# Nanobody mutations against RNA-binding protein KhpA

The target is RNA-binding protein KhpA, from Bacteria candidate phyla.

Target sequence: MEDLLKYILEQIASSPEKIKVERSDEEAATVFTINAKDEDKGKIIGKGGKNIKAIRDIVSIIARKENKRVFLKVE

Starting nanobody, numbered sequentially along the chain: QVQLVESGGALVQPGGSLRLSCAASGFISSDAYSRWYRQAPGKEREWVAGMPDRGRTTSYEDSVKGRFTISRDDARNTVYLQMNSLKPEDTAVYYCNVLDYIDYWGQGTQVTVSS

Computed backbone of the complex, before any changes:
């Protein structure tokens, strides 16, 4: 999951070297915290959160094996 | 922009009950992850309860299982924490948290359990 997420984000970002992803496992959910250069945050989120929601949906397909919800947080 | 306001914190005797409310002002996605945290004096903030969906799945810290219940009312745009059988060790400031792709936090409501 984390590798796929980072790969997708790096394809969107103007500064892919500044992309950092941290994973936090909770009892019923996995939370990925995304750090990026400020100019890339808008690209990652997209208008009305359209991009970040699509990215979460893709990652969530993999997470079905773990029976946990996936959440993405942009810092 | 979403703002969260907690209410319902009070002074209660051991064995008592309280219901905390977390009213949101603004749009909250149906997919948002609702959580409650608490912070006792001199301690680190700790997770209490989580609801990563509309109530199909809930999870609780071990010391509150069977006593606390997280829920939400979509029509009122409000998340609740029902706290029963309260103990002095439940004394803390309780914080509401909602995660969409940004963490939203309330300012907290004080719960004090003392005789």

All structures and effects on binding described here are computed predictions, not laboratory measurements.

## D53N+R54D+G55D+D103E

In the binder's CDR2, D53 grazes target R69, while R54 and G55 make no lasting contact. In CDR3, D103 forms a salt bridge with target K73. These mutations are expected to strengthen the complex, and the mutant becomes the incumbent.

N53 makes no lasting contact, but D54 and D55 both pair with target R69. E103 keeps the K73 bridge despite lying near target E75, and framework W47 and Y60 gain hydrogen bonds to target E26 and E27, respectively. A more acidic CDR2 plausibly suits the nearby arginine, although no mutation is isolated.

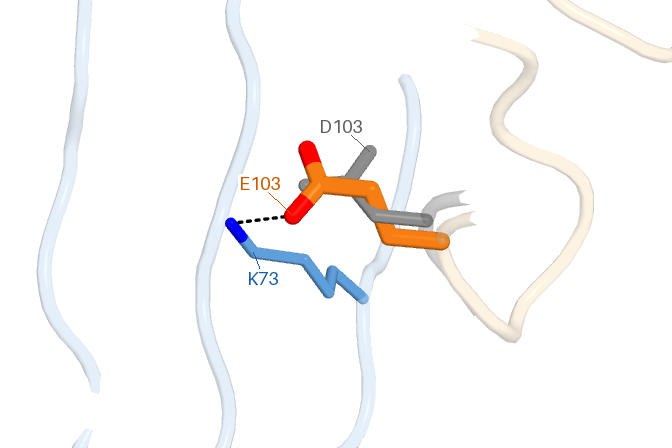
D103E beside target K73, with the old side chain gray, the new one orange and target residues blue. In every panel, a dashed line is a polar contact in that particular model; some don't hold up in repeat predictions, and the text doesn't count them.

## L99E+D100I+Y101I+E103Y

In CDR3, L99 rests against target V31 and K73, while D100 and E103 pair with target K53 and K73. Y101 lies against target I45, G49, I52 and K53, its backbone hydrogen-bonded to that of V74. With these mutations, the modelled complex seems far more loosely bound.

No reliable binding geometry emerges. Burying a charge at 99 and removing the ring at 101 may both contribute.

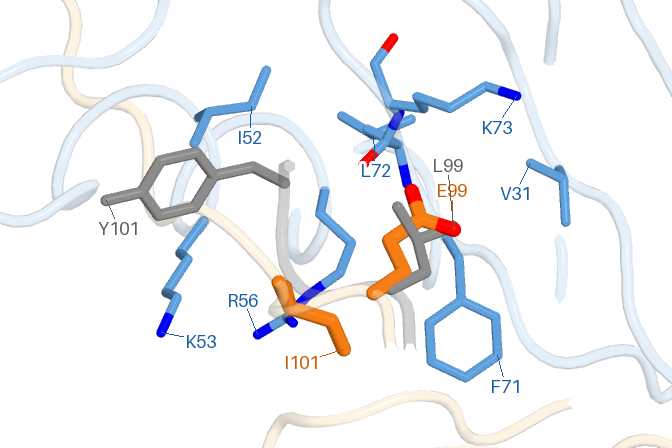
Y101I and L99E overlaid on the earlier pose, near target V31, I52, K53 and K73.

## S29Y+D31Q+Y33H+E103Y

In CDR1, S29 grazes target K53, and D31 bridges target K53 and R56. Y33 hydrogen-bonds to target E26 and covers A29, V31 and F71. Binder E103 pairs with target K73. This mutant is predicted to bind far worse.

Its placement is uncertain. Two acids facing basic residues disappear, and histidine probably covers the nonpolar patch less well than tyrosine.

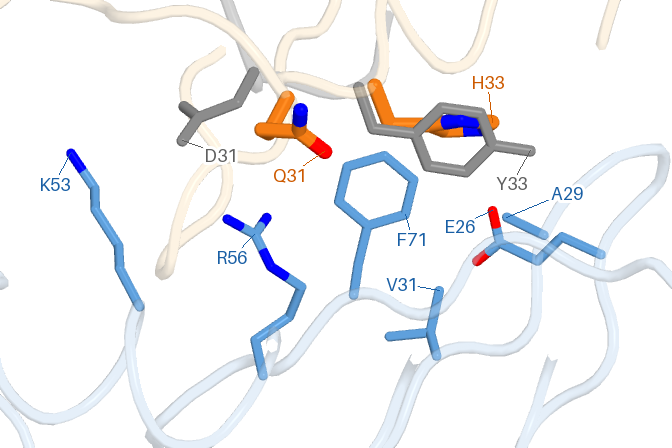
Y33H and D31Q with target E26, V31, K53, R56 and F71.

## S34L+R56G+D100L+E103S

Binder S34 and R56 have no stable target partners, while D100 and E103 bridge target K53 and K73. The set probably makes little difference to predicted binding, and it is not kept.

Both bridges vanish, while binder S59 gains hydrogen bonds to the target backbone at E26 and A28. The two CDR3 acids appear dispensable, unless the other changes compensate.

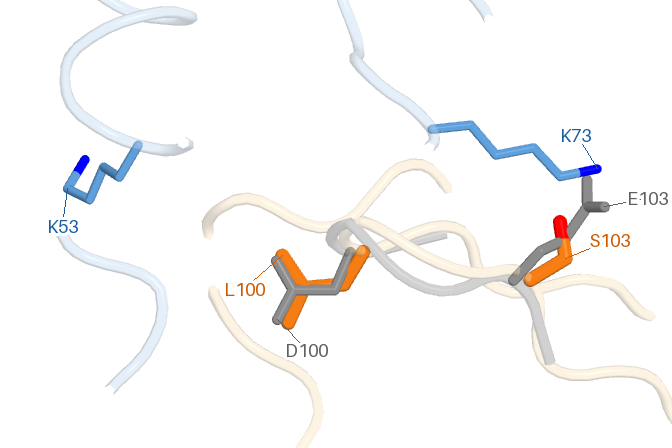
E103S and D100L with target K53 and K73.

## D54Y+D55Y+S59E+Y101Q

Binder D54 and D55 pair with target R69, S59 touches target loop residues E27 and A28, and Y101 covers the helical surface around target I52. Assessed computationally, the mutant falls far below the incumbent.

It adopts no dependable pose. Glutamate at 59 could be repelled by target E27, and glutamine at 101 lacks a broad packing face.

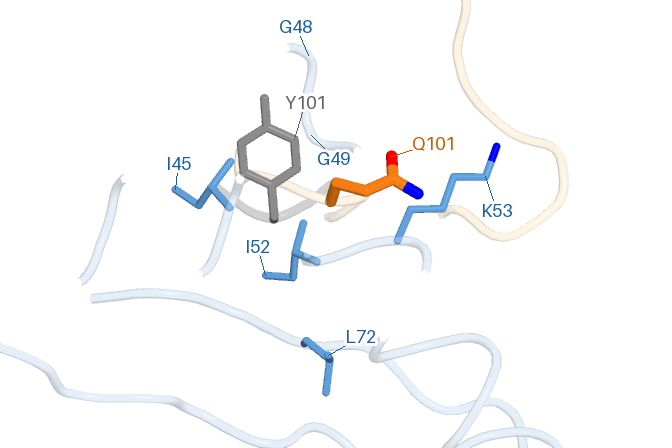
Y101Q among target I45, G49, I52 and K53.

## D54F+S59I+Y101P+E103Q

Binder D54 and E103 bridge target R69 and K73, S59 meets the target loop, and Y101 bonds through its backbone to target V74. The set's predicted standing is far below the incumbent.

The new contacts cannot be established. Proline has no backbone NH and restricts loop shape, so it may disrupt the V74 pairing as well as removing the aromatic ring.

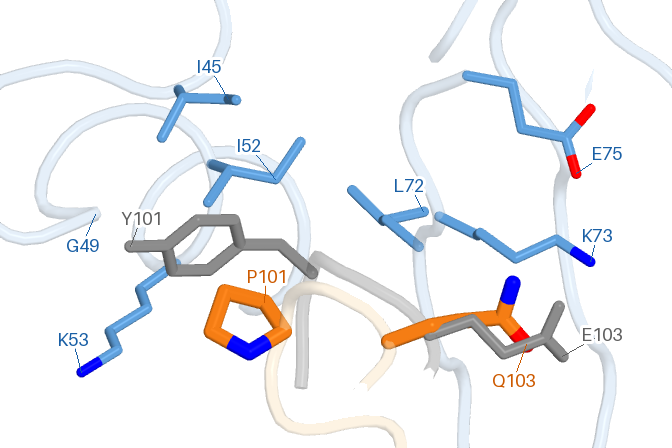
Y101P and E103Q with target I45, I52, K73 and E75.

## Y33I+R35Q+S59T+L99V

Binder Y33 and R35 hold target E26 by a hydrogen bond and a salt bridge. S59 touches the adjoining target loop, and L99 meets target V31 and K73. These mutations are expected to weaken the complex greatly.

No clear arrangement is found. Losing two partners of E26 at once is a likelier cause than the two conservative changes.

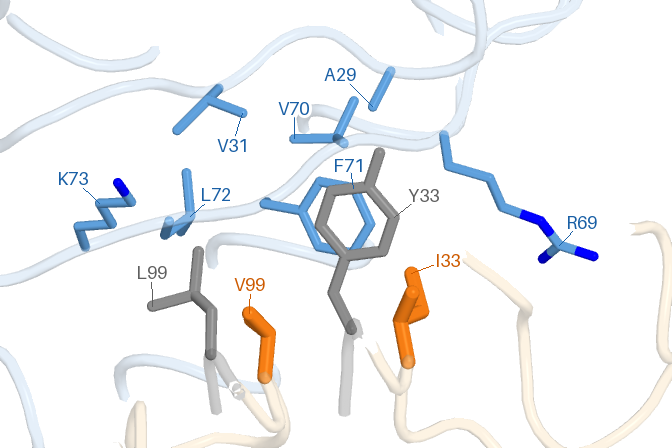
Y33I and L99V with target A29, V31, F71 and K73.

## N53D+D54Y+D55G+D100E

Binder N53 has no steady partner, D54 and D55 bridge target R69, and D100 bridges target K53. With these mutations, the modelled complex seems about as tightly bound, so the incumbent stays.

E100 preserves its bridge and D53 grazes R69, but both salt bridges to R69 are gone. They therefore look optional, perhaps because the loop still carries one acid.

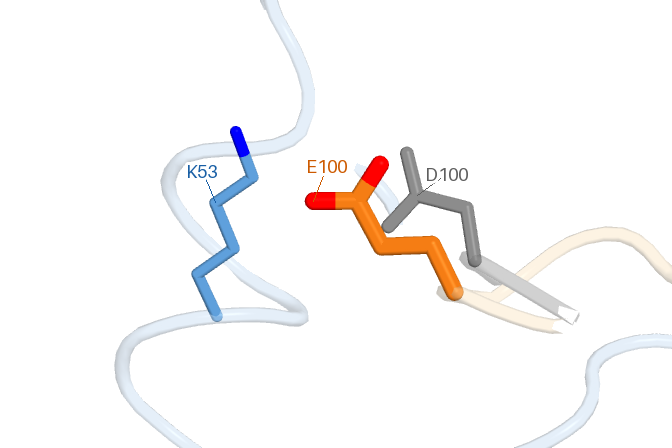
D100E beside target K53.

## A32S+Y33I+L99A+Y101K

Binder A32 grazes target F71, Y33 and L99 share target V31, and Y101 lies on the target's helical surface. This mutant is predicted to bind much worse.

Its position on the target is unresolved. Three large packing side chains become smaller or charged, which probably strips away much of the nonpolar interface.

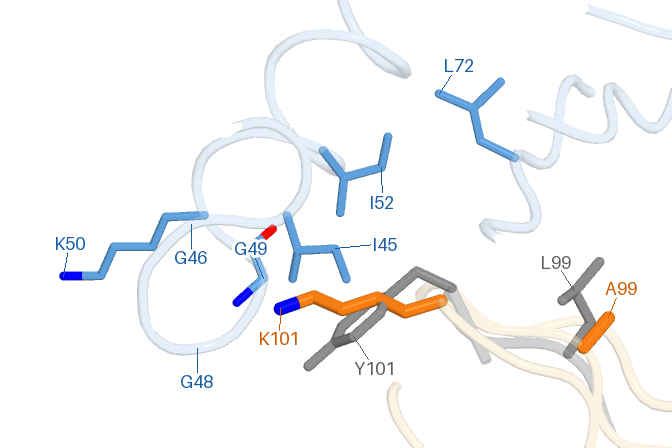
Y101K and L99A overlaid on the earlier pose, near target I45, G49, I52 and L72.

## S29D+Y33V+R35Y+L99W

Binder S29 brushes target K53, Y33 and R35 grip target E26, and L99 sits against target V31 and K73. The set probably impairs binding severely, according to the prediction.

No trustworthy pose results. Valine cannot replace tyrosine's hydrogen bond, Y35 lacks the charge to complement E26, and tryptophan may crowd the target's strands.

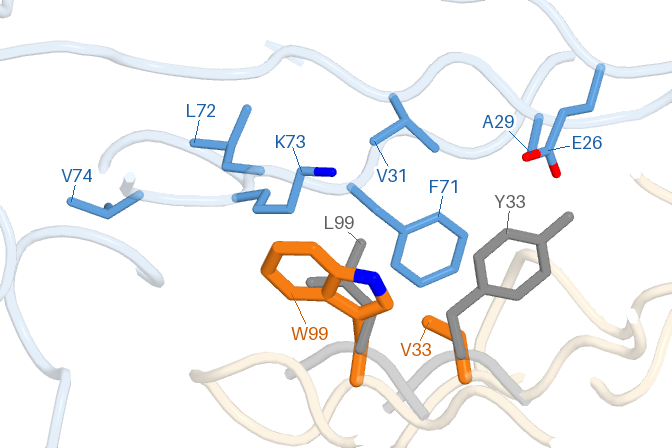
Y33V and L99W overlaid on the earlier pose, near target E26, V31, F71 and K73.

## D31Y+P52G+S59N+Y101F

Binder D31 bridges target K53 and R56, and P52 leans on target R69 and F71. S59 meets the target loop and Y101 the helical surface. On computed assessment, the mutant greatly underperforms the incumbent.

Its contacts are uncertain. Phenylalanine preserves the ring at 101, so a ring there is apparently not enough. The missing hydroxyl, the lost acid or a more flexible CDR2 could each matter.

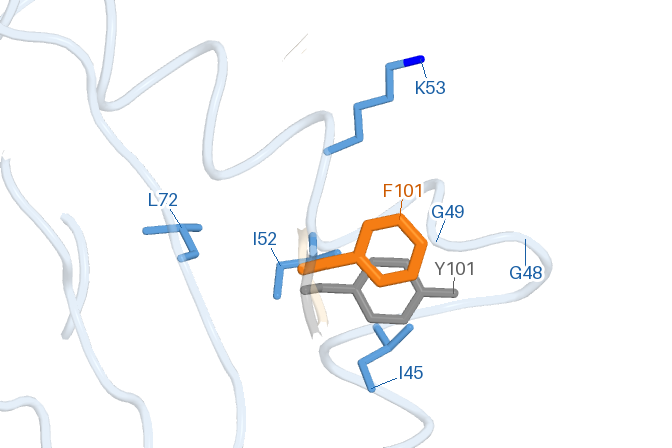
Y101F among target I45, G49, I52 and K53.

## R35H+D55Q+S59H+Y101W

Binder R35 and D55 bridge target E26 and R69, S59 contacts target E27 and A28, and Y101 nestles beside target I52. This set is predicted to stand far behind the incumbent.

No convincing binding mode appears. Histidine is shorter than arginine and mostly neutral, and tryptophan may overfill the tyrosine's site, but these effects cannot be separated.

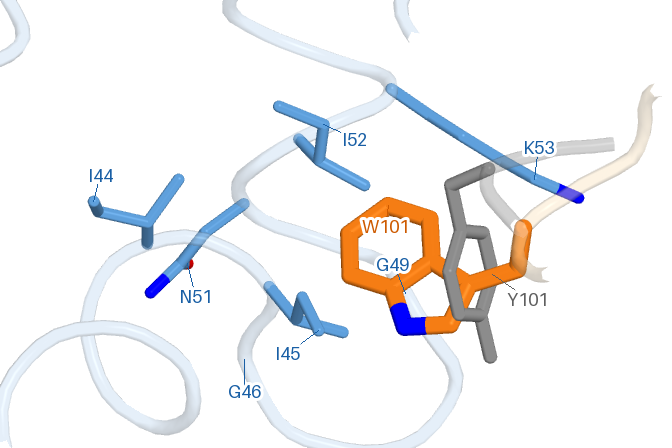
Y101W overlaid on the earlier pose, near target I45, G49, I52 and K53.

## P52G+D54R+D100E+E103D

Binder P52 rests on target R69 and F71, while D54, D100 and E103 bridge target R69, K53 and K73. These mutations are expected to weaken the complex.

G52 only grazes F71, R54 and E100 have no steady partners, and D103 keeps its bridge. Reduced packing at 52 and a positive charge near R69 are plausible causes.

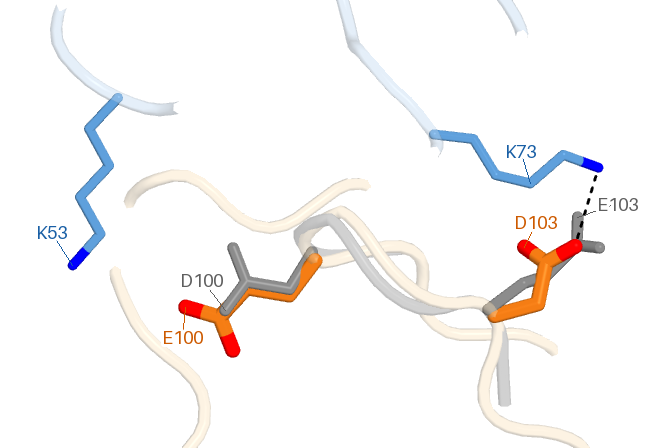
E103D and D100E with target K53 and K73.

## S29Q+D31E+A32Y+P52D

Binder S29 and A32 lightly touch target K53 and F71, D31 bridges target K53 and R56, and P52 meets target R69 and F71. With these mutations, the modelled complex seems more loosely bound.

D52 bridges target R56 and R69, and Y32 packs against target R56 and F71 and hydrogen-bonds to the L72 backbone. However, E31 loses its partners, binder Y33 loses packing on target E26 and V31, and W47 loses its hydrogen bond. The new contacts may come at the expense of more useful ones.

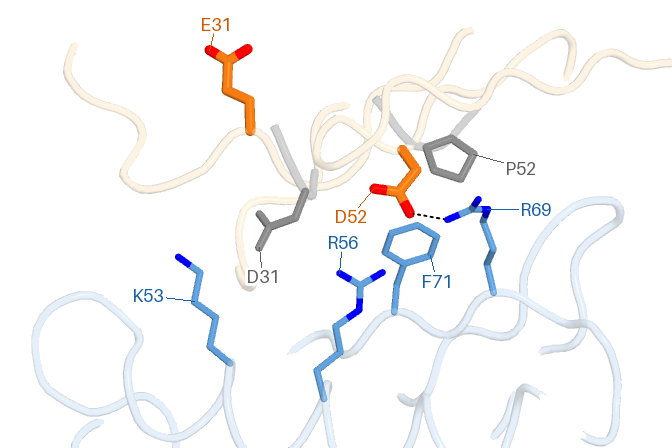
P52D and D31E with target K53, R56, R69 and F71.

## D54R+R56G+D100Q+E103S

Binder D54, D100 and E103 pair with target R69, K53 and K73, while binder R56 has no stable contact. This mutant is predicted to bind far worse.

It cannot be placed reliably. R56G, E103S and a neutral residue at 100 are tolerated together in the earlier set containing S34L, so suspicion falls on D54R and repulsion from target R69.

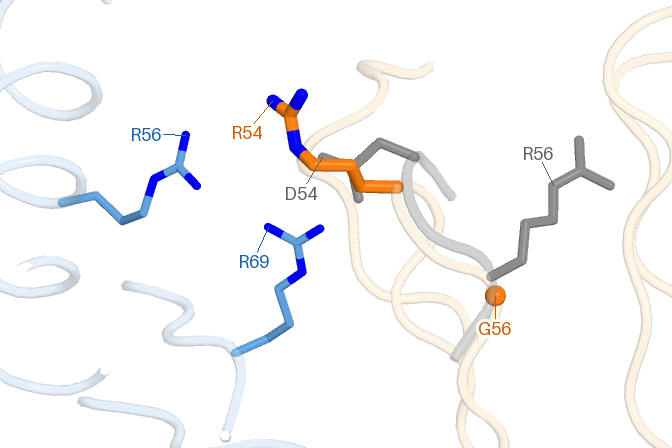
Binder mutations D54R and R56G with target R56 and R69.

## D31V+Y33E+D54G+D55S

Binder D31, D54 and D55 engage the target's basic K53, R56 and R69, while Y33 spans target E26, A29, V31 and F71. The set probably impairs modelled binding by a wide margin.

No settled pose is obtained. Three complementary acids are removed, and a new one replaces an aromatic ring beside target E26, where it is likely to be repelled.

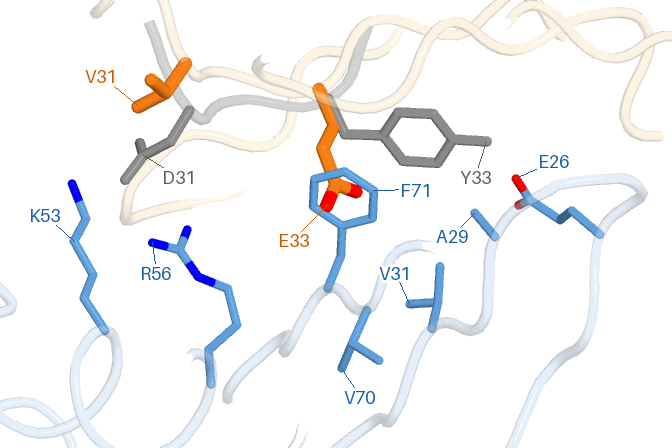
D31V and Y33E overlaid on the earlier pose, near target E26, K53, R56 and F71.

## S34L+P52A+L99V+D100Q

Binder S34 has no lasting target contact, P52 touches target R69 and F71, L99 touches target V31 and K73, and D100 bridges target K53. Assessed computationally, the mutant outperforms the incumbent and replaces it.

A52 retains F71 and V99 retains K73, while L34 and Q100 have no steady target partners. Binder T57 now packs against target R69, and S59 hydrogen-bonds to the backbone of target A28. The mutated residues' contacts do not explain the gain; the loops may simply sit more favorably.

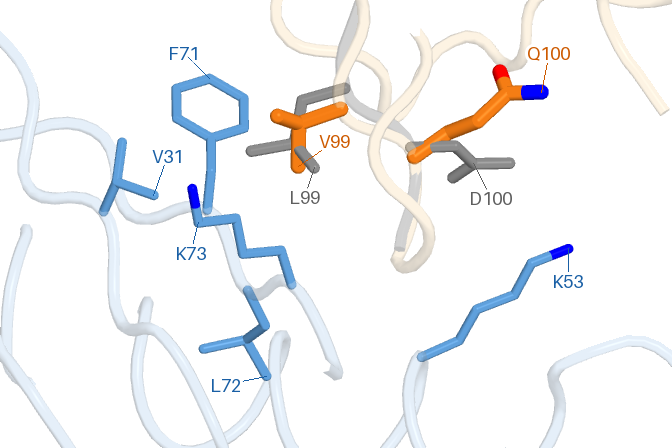
L99V and D100Q with target V31, K53, F71 and K73.

## D54R+D55G+T57S+V99L

Binder D54, D55 and T57 all engage target R69, and V99 lies against target K73. The set's predicted standing is far below the new incumbent.

L99 regains target V31, but all three CDR2 positions let go of R69, and binder W47 loses target E26. Since an earlier mutant tolerates tyrosine at 54 with glycine at 55, arginine's charge is again the leading suspect.

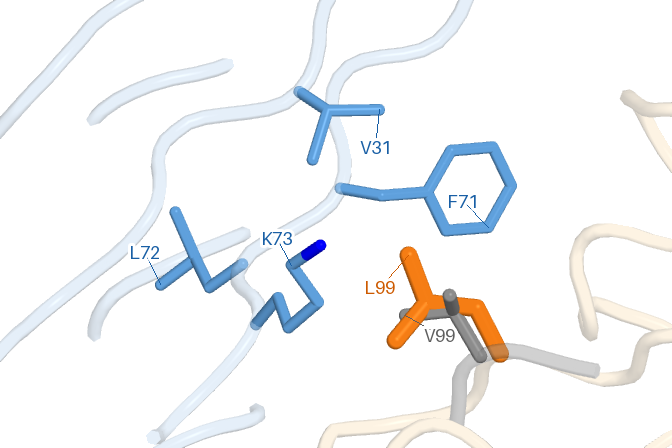
V99L with target V31, F71, L72 and K73.

## A52M+D55K+T57W+S59M

Binder A52 touches target F71, D55 and T57 engage target R69, and S59 hydrogen-bonds to the target backbone at E27 and A28. These mutations are expected to weaken the complex greatly.

M52 and W57 both pack against target R69 and F71, yet both R69 salt bridges disappear, and M59 cannot reproduce serine's hydrogen bonds. Added bulk apparently fails to offset the reversed charge and lost polar contacts.

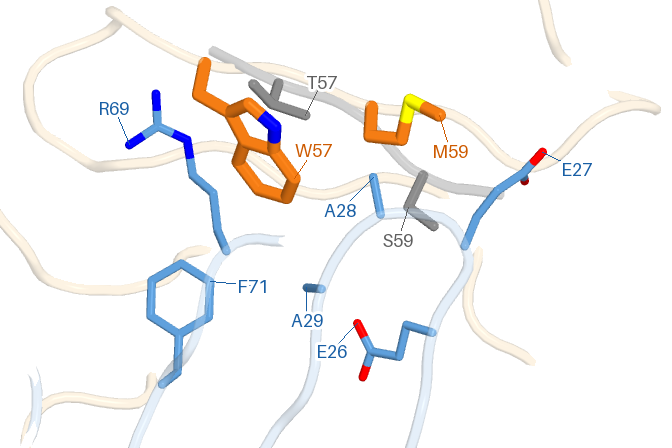
T57W and S59M with target E27, A28, A29, R69 and F71.

## D53N+R54D+G55D+D103E with S34L+P52A+L99V+D100Q

The best design carries these two sets and is predicted to bind far better than the starting nanobody, with a confidently modelled interface.

Final sequence: QVQLVESGGALVQPGGSLRLSCAASGFISSDAYLRWYRQAPGKEREWVAGMANDDRTTSYEDSVKGRFTISRDDARNTVYLQMNSLKPEDTAVYYCNVVQYIEYWGQGTQVTVSS

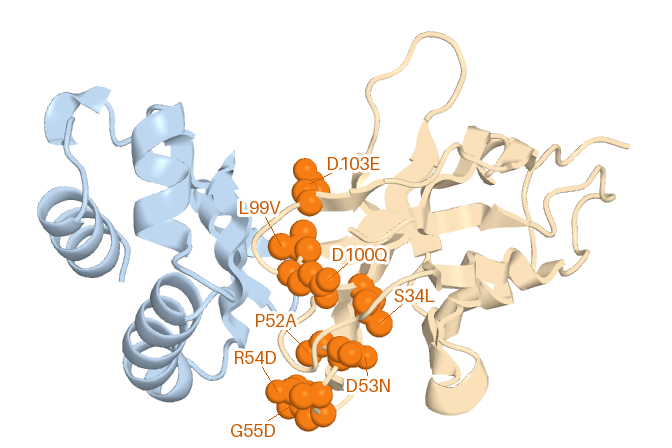
The whole final complex, with the target pale blue, the binder pale orange and side chains that differ from the start as orange spheres.

## What KhpA wants from a binder

The predictions favor two binder tyrosines. Y33 hydrogen-bonds to target E26 while covering A29, V31 and F71. In the final design, Y101 packs against target I52, K53, R56 and L72 and pairs with the V74 backbone. Every mutant replacing either tyrosine fares far worse, although always with other mutations present.

Around them, the predictions favor complementary charges: binder R35 and K65 facing target E26 and E27, D31 facing target R56, and an acidic CDR2 facing target R69. Individual salt bridges from binder positions 54, 55, 100 and 103 appear negotiable. Compact binder side chains complete the preferred fit, with alanine at 52, threonine at 57, valine at 99 and a serine at 59 that can hydrogen-bond to the target loop's backbone.

The predictions argue against positive charge at binder position 54 or 55, glycine at 52, and replacing D31, R35 or S59. They also disfavor bulky additions that gain contacts while disturbing the existing polar network around target E26, E27 and R69.